The target was a DUF2267 domain-containing protein from Cystobacterineae.

Target sequence: MANETEGQQQQADGRASEELRAKRHESRTSRTYAFFLRDLQARAGVDRELAERAAESVLCTLEQRLMGGEVKHLEAQLPQKVRDMLQRCPRHEGLPPRKFKMLEFVQMVADDLDTTPNEAERLCRAVFVTVREHISEGEADDVMGQLPADLRALWIPDV

Starting minibinder sequence: QRRRLRRRRRRLKKRYYKIKNKYYKFLRKYKKSGNKKKKKKYEKIFLKYFNQLIKLYRRIRRLLQ

All structures and effects on binding described here were computed rather than measured.

Tyr16Glu, in the binder's first helix, was predicted to be a large regression from the running best, then the starting design. Tyr16 had donated a hydrogen bond to the backbone of target Pro157 and rested against target Val159. With glutamate, the binder could not be placed reliably, probably because a carboxylate supplies neither the donor nor the ring.

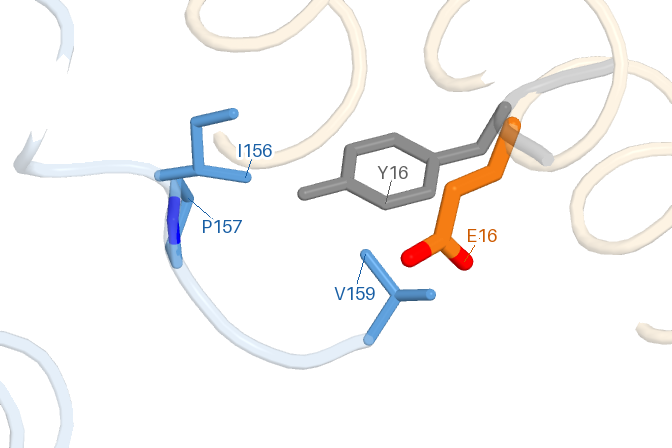
Tyr16Glu overlaid on the earlier pose, with the old side chain in gray, the new in orange, and target Ile156, Pro157 and Val159 in blue. Throughout, dashed lines are the polar contacts of just the one model drawn; the discussion ignores those that don't recur across predictions.

Ile54Met + Arg58Lys, in the second helix, was computed to be affinity-enhancing and became the running best. Methionine lay against target Pro157 as isoleucine had, while lysine gave up arginine's salt bridge to target Asp141. Binder Phe50 also left target Trp155, and binder Tyr57 left target Val159. These losses did not explain the gain, and neither mutation could be credited alone.

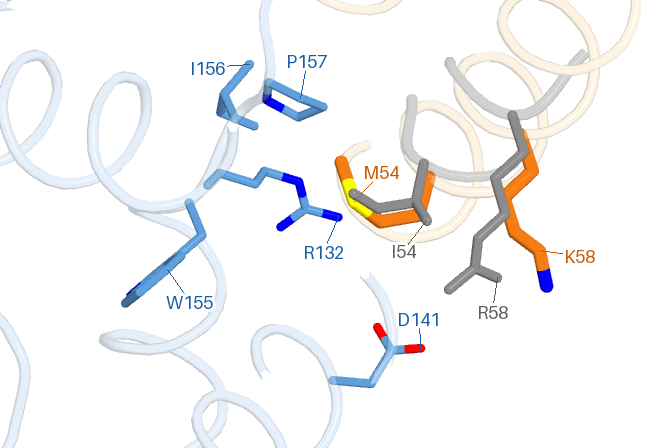
Ile54Met + Arg58Lys near target Asp141, Trp155 and Pro157.

After Tyr16Ile + Tyr23Trp, the binder was expected to bind far more loosely. In the first helix, Tyr23 had hydrogen-bonded to the target's Arg125 and Ala153 backbone while touching its Ile156. The variant adopted a different pose, with tryptophan against target Arg38, Asp39 and Ala42, and isoleucine without a lasting partner. Either mutation could have dislodged the original arrangement.

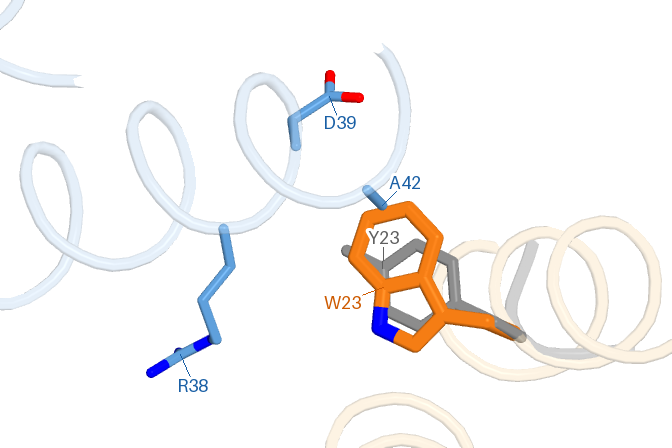
Tyr23Trp near target Arg38, Asp39 and Ala42, with the two binders superposed.

The predicted effect of Lys13Asn + Phe50Tyr on binding was strongly negative. Binder Lys13 had leaned on target Val159, and binder Phe50 had sat among target Met144, Arg152, Ala153 and Ile156. No dependable complex emerged. Burying a hydroxyl in that largely nonpolar site may have been costly, although the shorter side chain at position 13 could also have contributed.

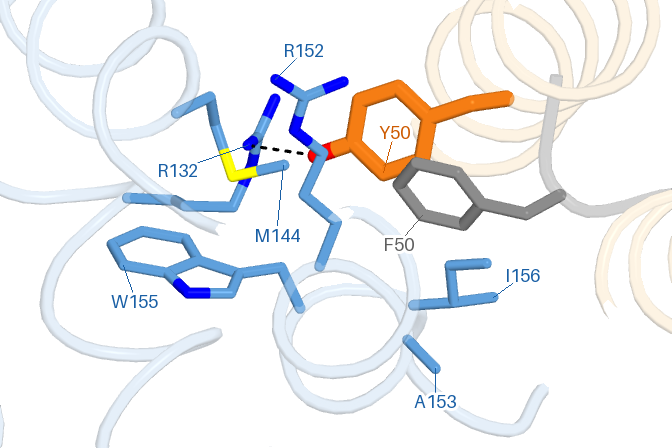
Phe50Tyr among target Met144, Arg152, Ala153 and Ile156.

Leu47Tyr, when placed in the second helix of the running best, shifted modelled binding very unfavorably. Tyrosine kept leucine's contact with target Ala149 and added a hydrogen bond to the backbone of target Asp150. Despite further gains at the target's C-terminus, binder Tyr23 and Tyr24 lost interactions with target Arg125, and binder Tyr30 left target Met102. The larger ring may have been accommodated at the first helix's expense.

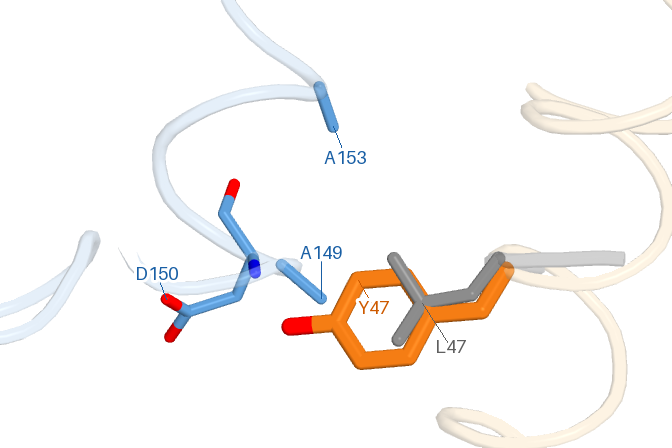
Leu47Tyr beside target Ala149, Asp150 and Ala153.

Introducing Leu27Phe into the first helix gave an improvement in predicted binding, and the mutation was carried forward. Leucine had reached only target Met102, whereas phenylalanine also met target Glu121, Arg125 and Leu154. The ring plausibly filled a hollow lined by nonpolar groups and the aliphatic stems of charged residues. Binder Lys31 gained a hydrogen bond to target Asn118 and binder Lys58 a salt bridge to target Asp141, while binder Glu43 lost its bridge to target Lys101.

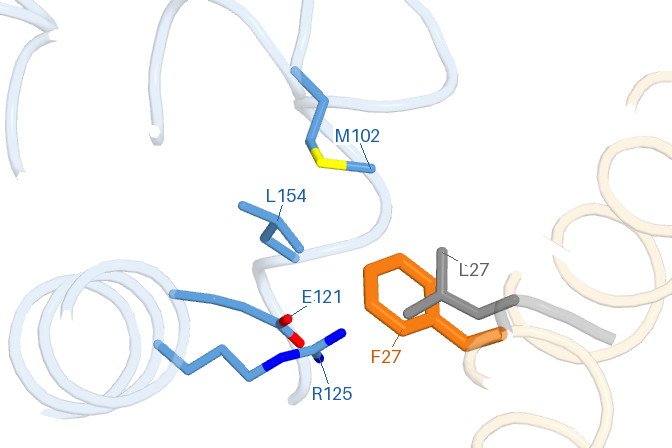
Leu27Phe among target Met102, Glu121, Arg125 and Leu154.

Leu47Ala was a predicted regression from the running best. Alanine did not sustain leucine's contact with target Ala149, and binder Tyr23 lost its hydrogen bonds to target Arg125 and Ala153. Binder Tyr17 and Lys20 gained polar contacts at the target's C-terminus, apparently without compensating. Position 47 thus seemed to influence how Tyr23 was seated.

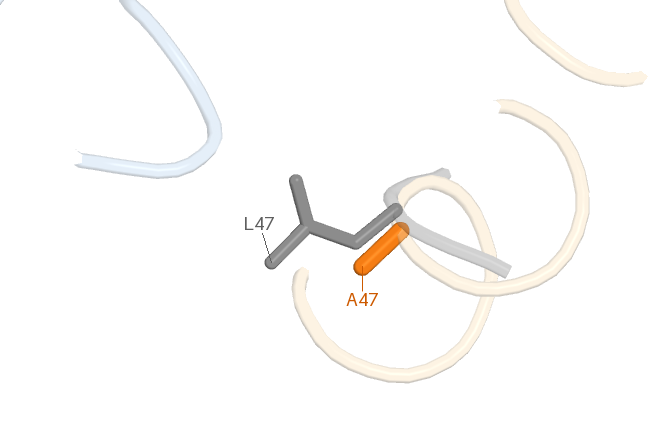
Leu47Ala, with the two binders superposed and no target residue near enough to draw.

Tyr23Ala + Leu47Phe was computed to be strongly affinity-reducing. Alanine retained none of the tyrosine's contacts, while phenylalanine spread across target Pro148, Ala149 and Arg152. The binder shifted, drawing its Tyr24 away from target Arg125 and its Phe27 from target Met102. Removing bulk from one helix while adding it to the other may have tilted the pair.

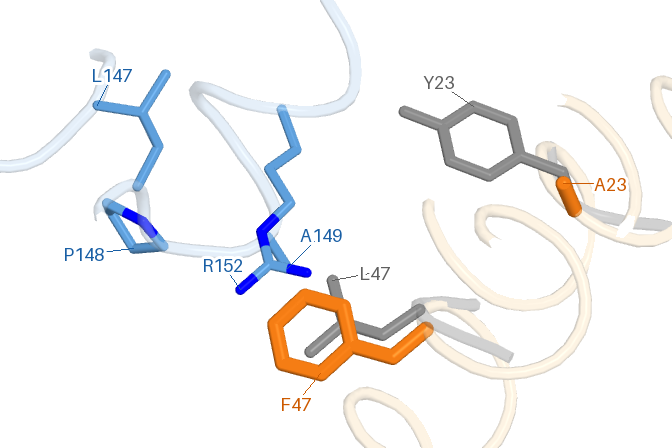
Tyr23Ala + Leu47Phe with target Pro148, Ala149 and Arg152, the two binders superposed.

After Lys20Val + Tyr23Phe, binding was predicted to be much looser. Valine only grazed target Ile156, against which lysine had lain. Phenylalanine touched target Ala153 and Ile156 but lacked tyrosine's hydrogen bonds, and binder Phe27 exchanged target Glu121 and Leu154 for Asp150 and Ala153. Lost reach at position 20 and lost polarity at position 23 were both plausible causes.

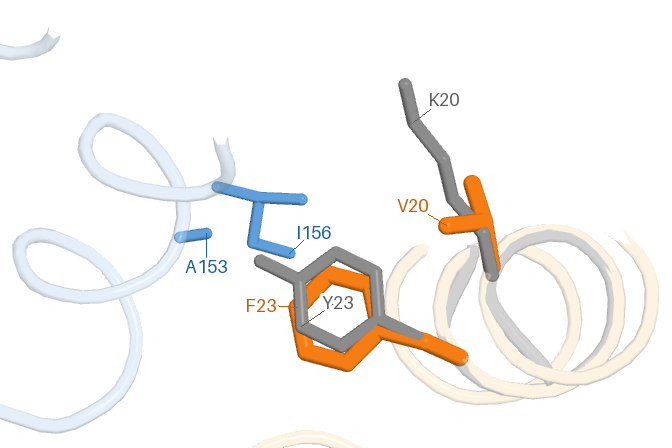
Lys20Val + Tyr23Phe near target Ala153 and Ile156, with the two binders superposed.

The modelled effect of Arg61Lys, near the end of the second helix, was essentially neutral, and the mutation was not retained. Arginine had formed a salt bridge with target Glu137, which lysine scarcely reached. That bridge probably contributed little, as is common for ion pairs exposed to water.

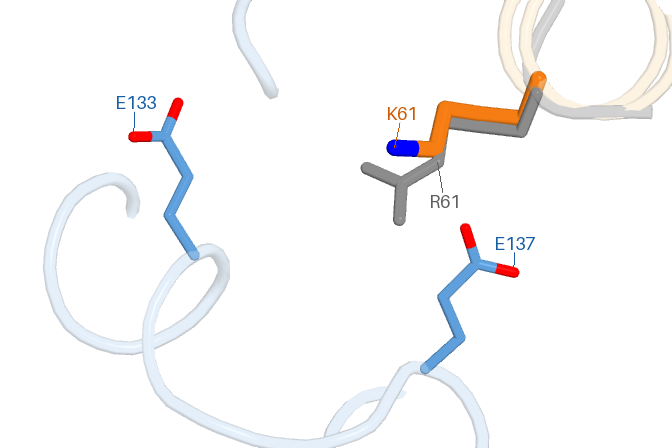
Arg61Lys beside target Glu133 and Glu137.

Tyr23Glu + Arg61Val, when placed in the running best, shifted predicted binding sharply for the worse. The binder no longer had a well-defined position on the target. Since the bridge to target Glu137 had seemed dispensable, replacing a ring with a carboxylate beside target Ala153 and Ile156 was the likelier cause, although valine, a poor helix former, could not be excluded.

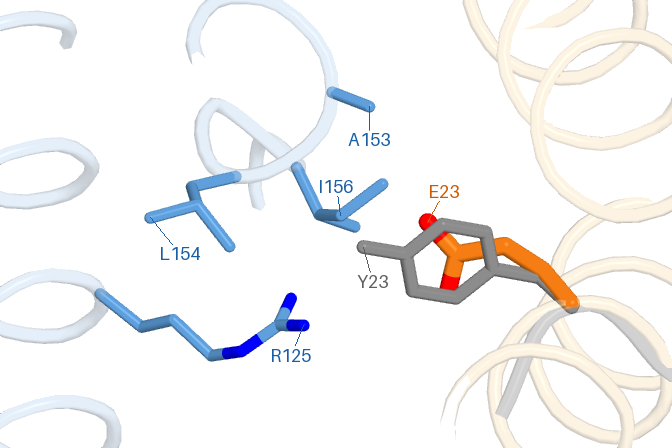
Tyr23Glu overlaid on the earlier pose, near target Arg125, Ala153 and Ile156.

Introducing Phe27Asp gave a steep decline in computed binding. Aspartate left the ring's site around target Met102 and Leu154 and paired with target Arg152. The binder moved, and its Tyr23 parted from target Arg125. A new salt bridge appeared to be a poor exchange for broad hydrophobic packing.

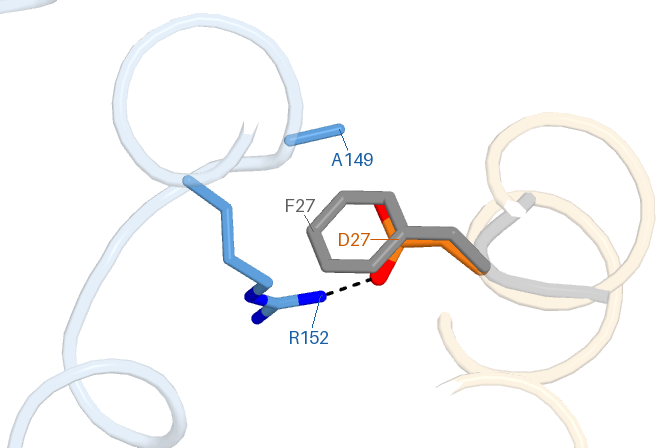
Phe27Asp near target Ala149 and Arg152, with the two binders superposed.

Tyr57Leu, in the second helix, was predicted to be a severe regression from the running best. Tyrosine had lain against target Pro157, and with leucine no trustworthy pose was found. Aromatic faces stack well on proline rings, which suggested that hydrophobicity alone was insufficient here.

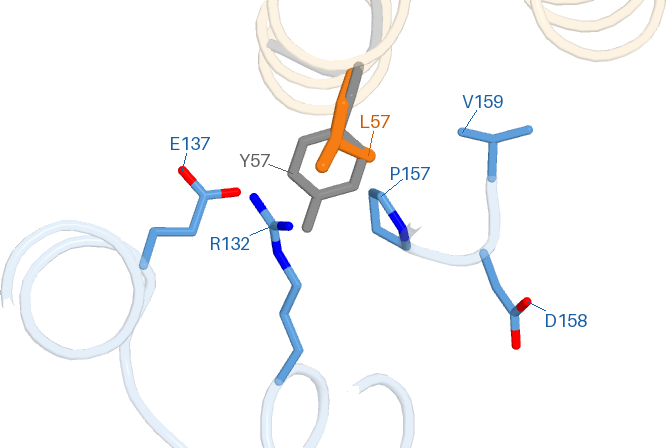
Tyr57Leu overlaid on the earlier pose, near target Arg132, Pro157 and Val159.

Gly34Lys + Arg61Lys was computed to be roughly affinity-neutral, leaving the running best unchanged. Position 34, in the binder's connecting loop, made no persistent target contact as either residue. Lys61 again only brushed target Glu137, so the extra positive charge in the loop seemed to add nothing.

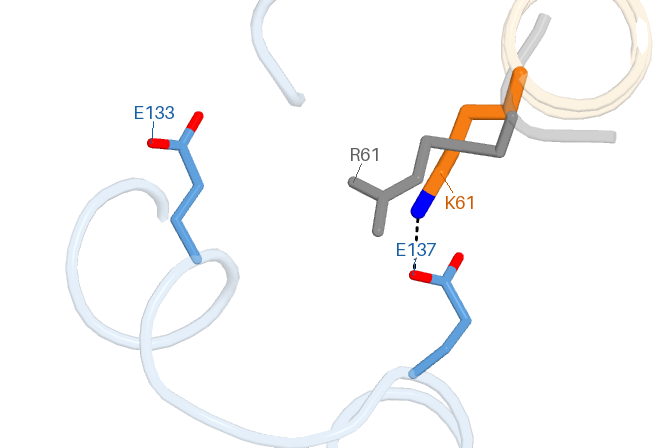
The Arg61Lys mutation of this pair, with target Glu133 and Glu137.

After Lys31His, in the first helix, the binder was expected to bind far more weakly. Lysine had made a salt bridge with target Glu121 and a hydrogen bond with target Asn118. Histidine, shorter and mostly uncharged, merely skimmed target Met102 and Leu103, and binder Tyr23 lost its hold on target Arg125. The long cation probably helped anchor this end of the helix.

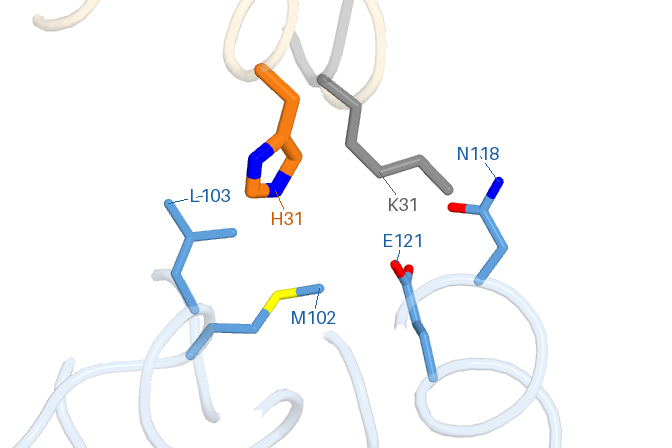
Lys31His near target Met102, Leu103, Asn118 and Glu121.

The predicted effect of Lys20Ile + Phe27Glu was strongly negative. Binder Lys20 had rested on target Ile156 and binder Phe27 had occupied the site at target Met102, but the variant yielded no credible complex. Glutamate both removed the ring and risked repulsion from target Glu121, consistent with Phe27Asp, although the contribution of isoleucine was not isolated.

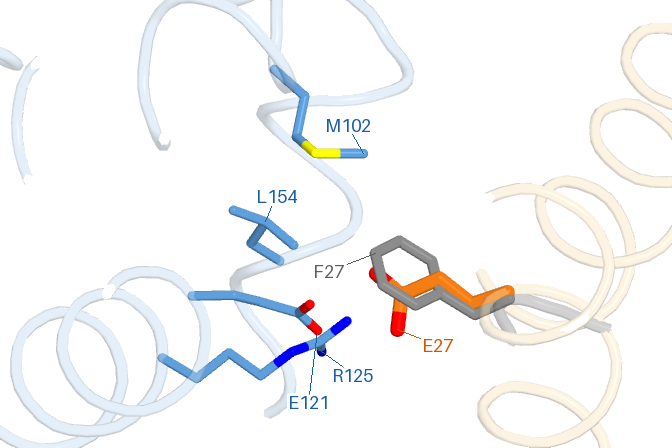
Phe27Glu overlaid on the earlier pose, among target Met102, Glu121, Arg125 and Leu154.

Met54Ile, when placed in the running best, left modelled binding about where it was, and methionine was kept. Both residues contacted target Pro157, and the reversion returned binder Phe50 to target Trp155. This hinted that the earlier gain from Ile54Met + Arg58Lys owed more to lysine, though the background had since acquired Phe27.

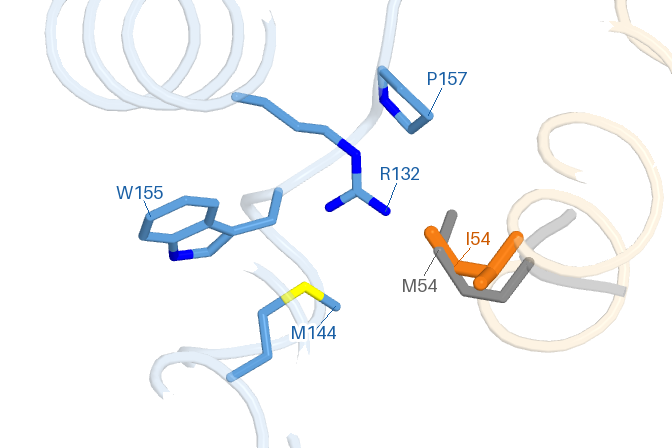
Met54Ile near target Met144, Trp155 and Pro157.

Introducing Tyr23His + Leu47Ala gave an improvement in predicted binding, and both mutations were retained. Histidine nestled against target Ala153 and Ile156 without tyrosine's hydrogen bonds, and alanine hardly met target Ala149. Binder Tyr17 gained hydrogen bonds to target Asp158 and the Val159 backbone, and binder Lys20 bridged to Asp158. Meanwhile, binder Phe27 left target Glu121 and Leu154, and binder Lys31 left target Asn118. Because Leu47Ala alone had been unfavorable in the same background, histidine made the difference, at least alongside alanine. Its smaller polar ring may have suited the adjusted fit, but similar C-terminal contacts had appeared in poorer variants and did not by themselves explain the gain.

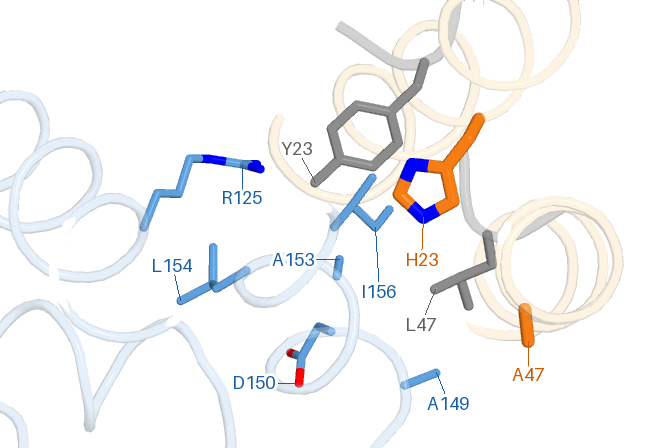
Tyr23His + Leu47Ala near target Arg125, Ala149, Ala153 and Ile156.

The best design overall carried Tyr23His + Leu27Phe + Leu47Ala + Ile54Met + Arg58Lys. It had a confidently modelled interface and was predicted to bind far better than the starting design.

Final sequence: QRRRLRRRRRRLKKRYYKIKNKHYKFFRKYKKSGNKKKKKKYEKIFAKYFNQLMKLYKRIRRLLQ

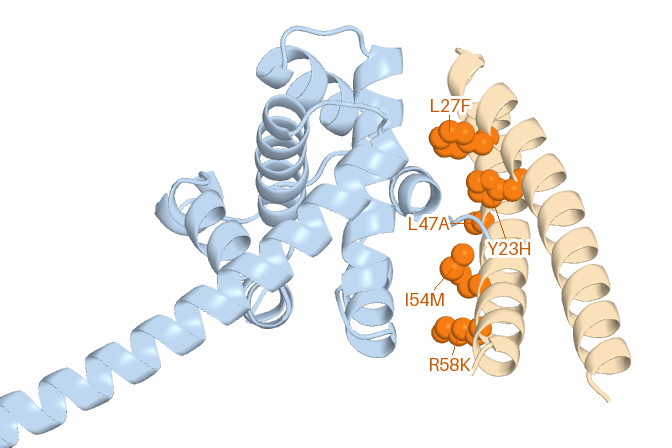
The final complex, with the target in pale blue, the binder in pale orange and the side chains differing from the start as orange spheres.

Taken together, the predictions favored a binder that held the target's C-terminal Ile156 to Val159 with aromatic side chains, notably Tyr16 and Tyr57, accompanied by polar contacts from its Tyr17 and Lys20. Further along the binder, they favored phenylalanine at position 27 against target Met102 and a long cation at position 31 opposite target Glu121. Paired mutations suggested a nonpolar ring at position 50, over target Ala153 and Ile156. Binder positions 23 and 47 appeared coupled, with a compact polar ring and a small side chain the best combination tried, whereas positions 54 and 61 tolerated conservative changes and loop position 34 accepted lysine. The predictions disfavored acidic residues at binder positions 16, 27 and probably 23, leucine at 57, histidine at 31 and bulky rings at 47, even where these made new contacts.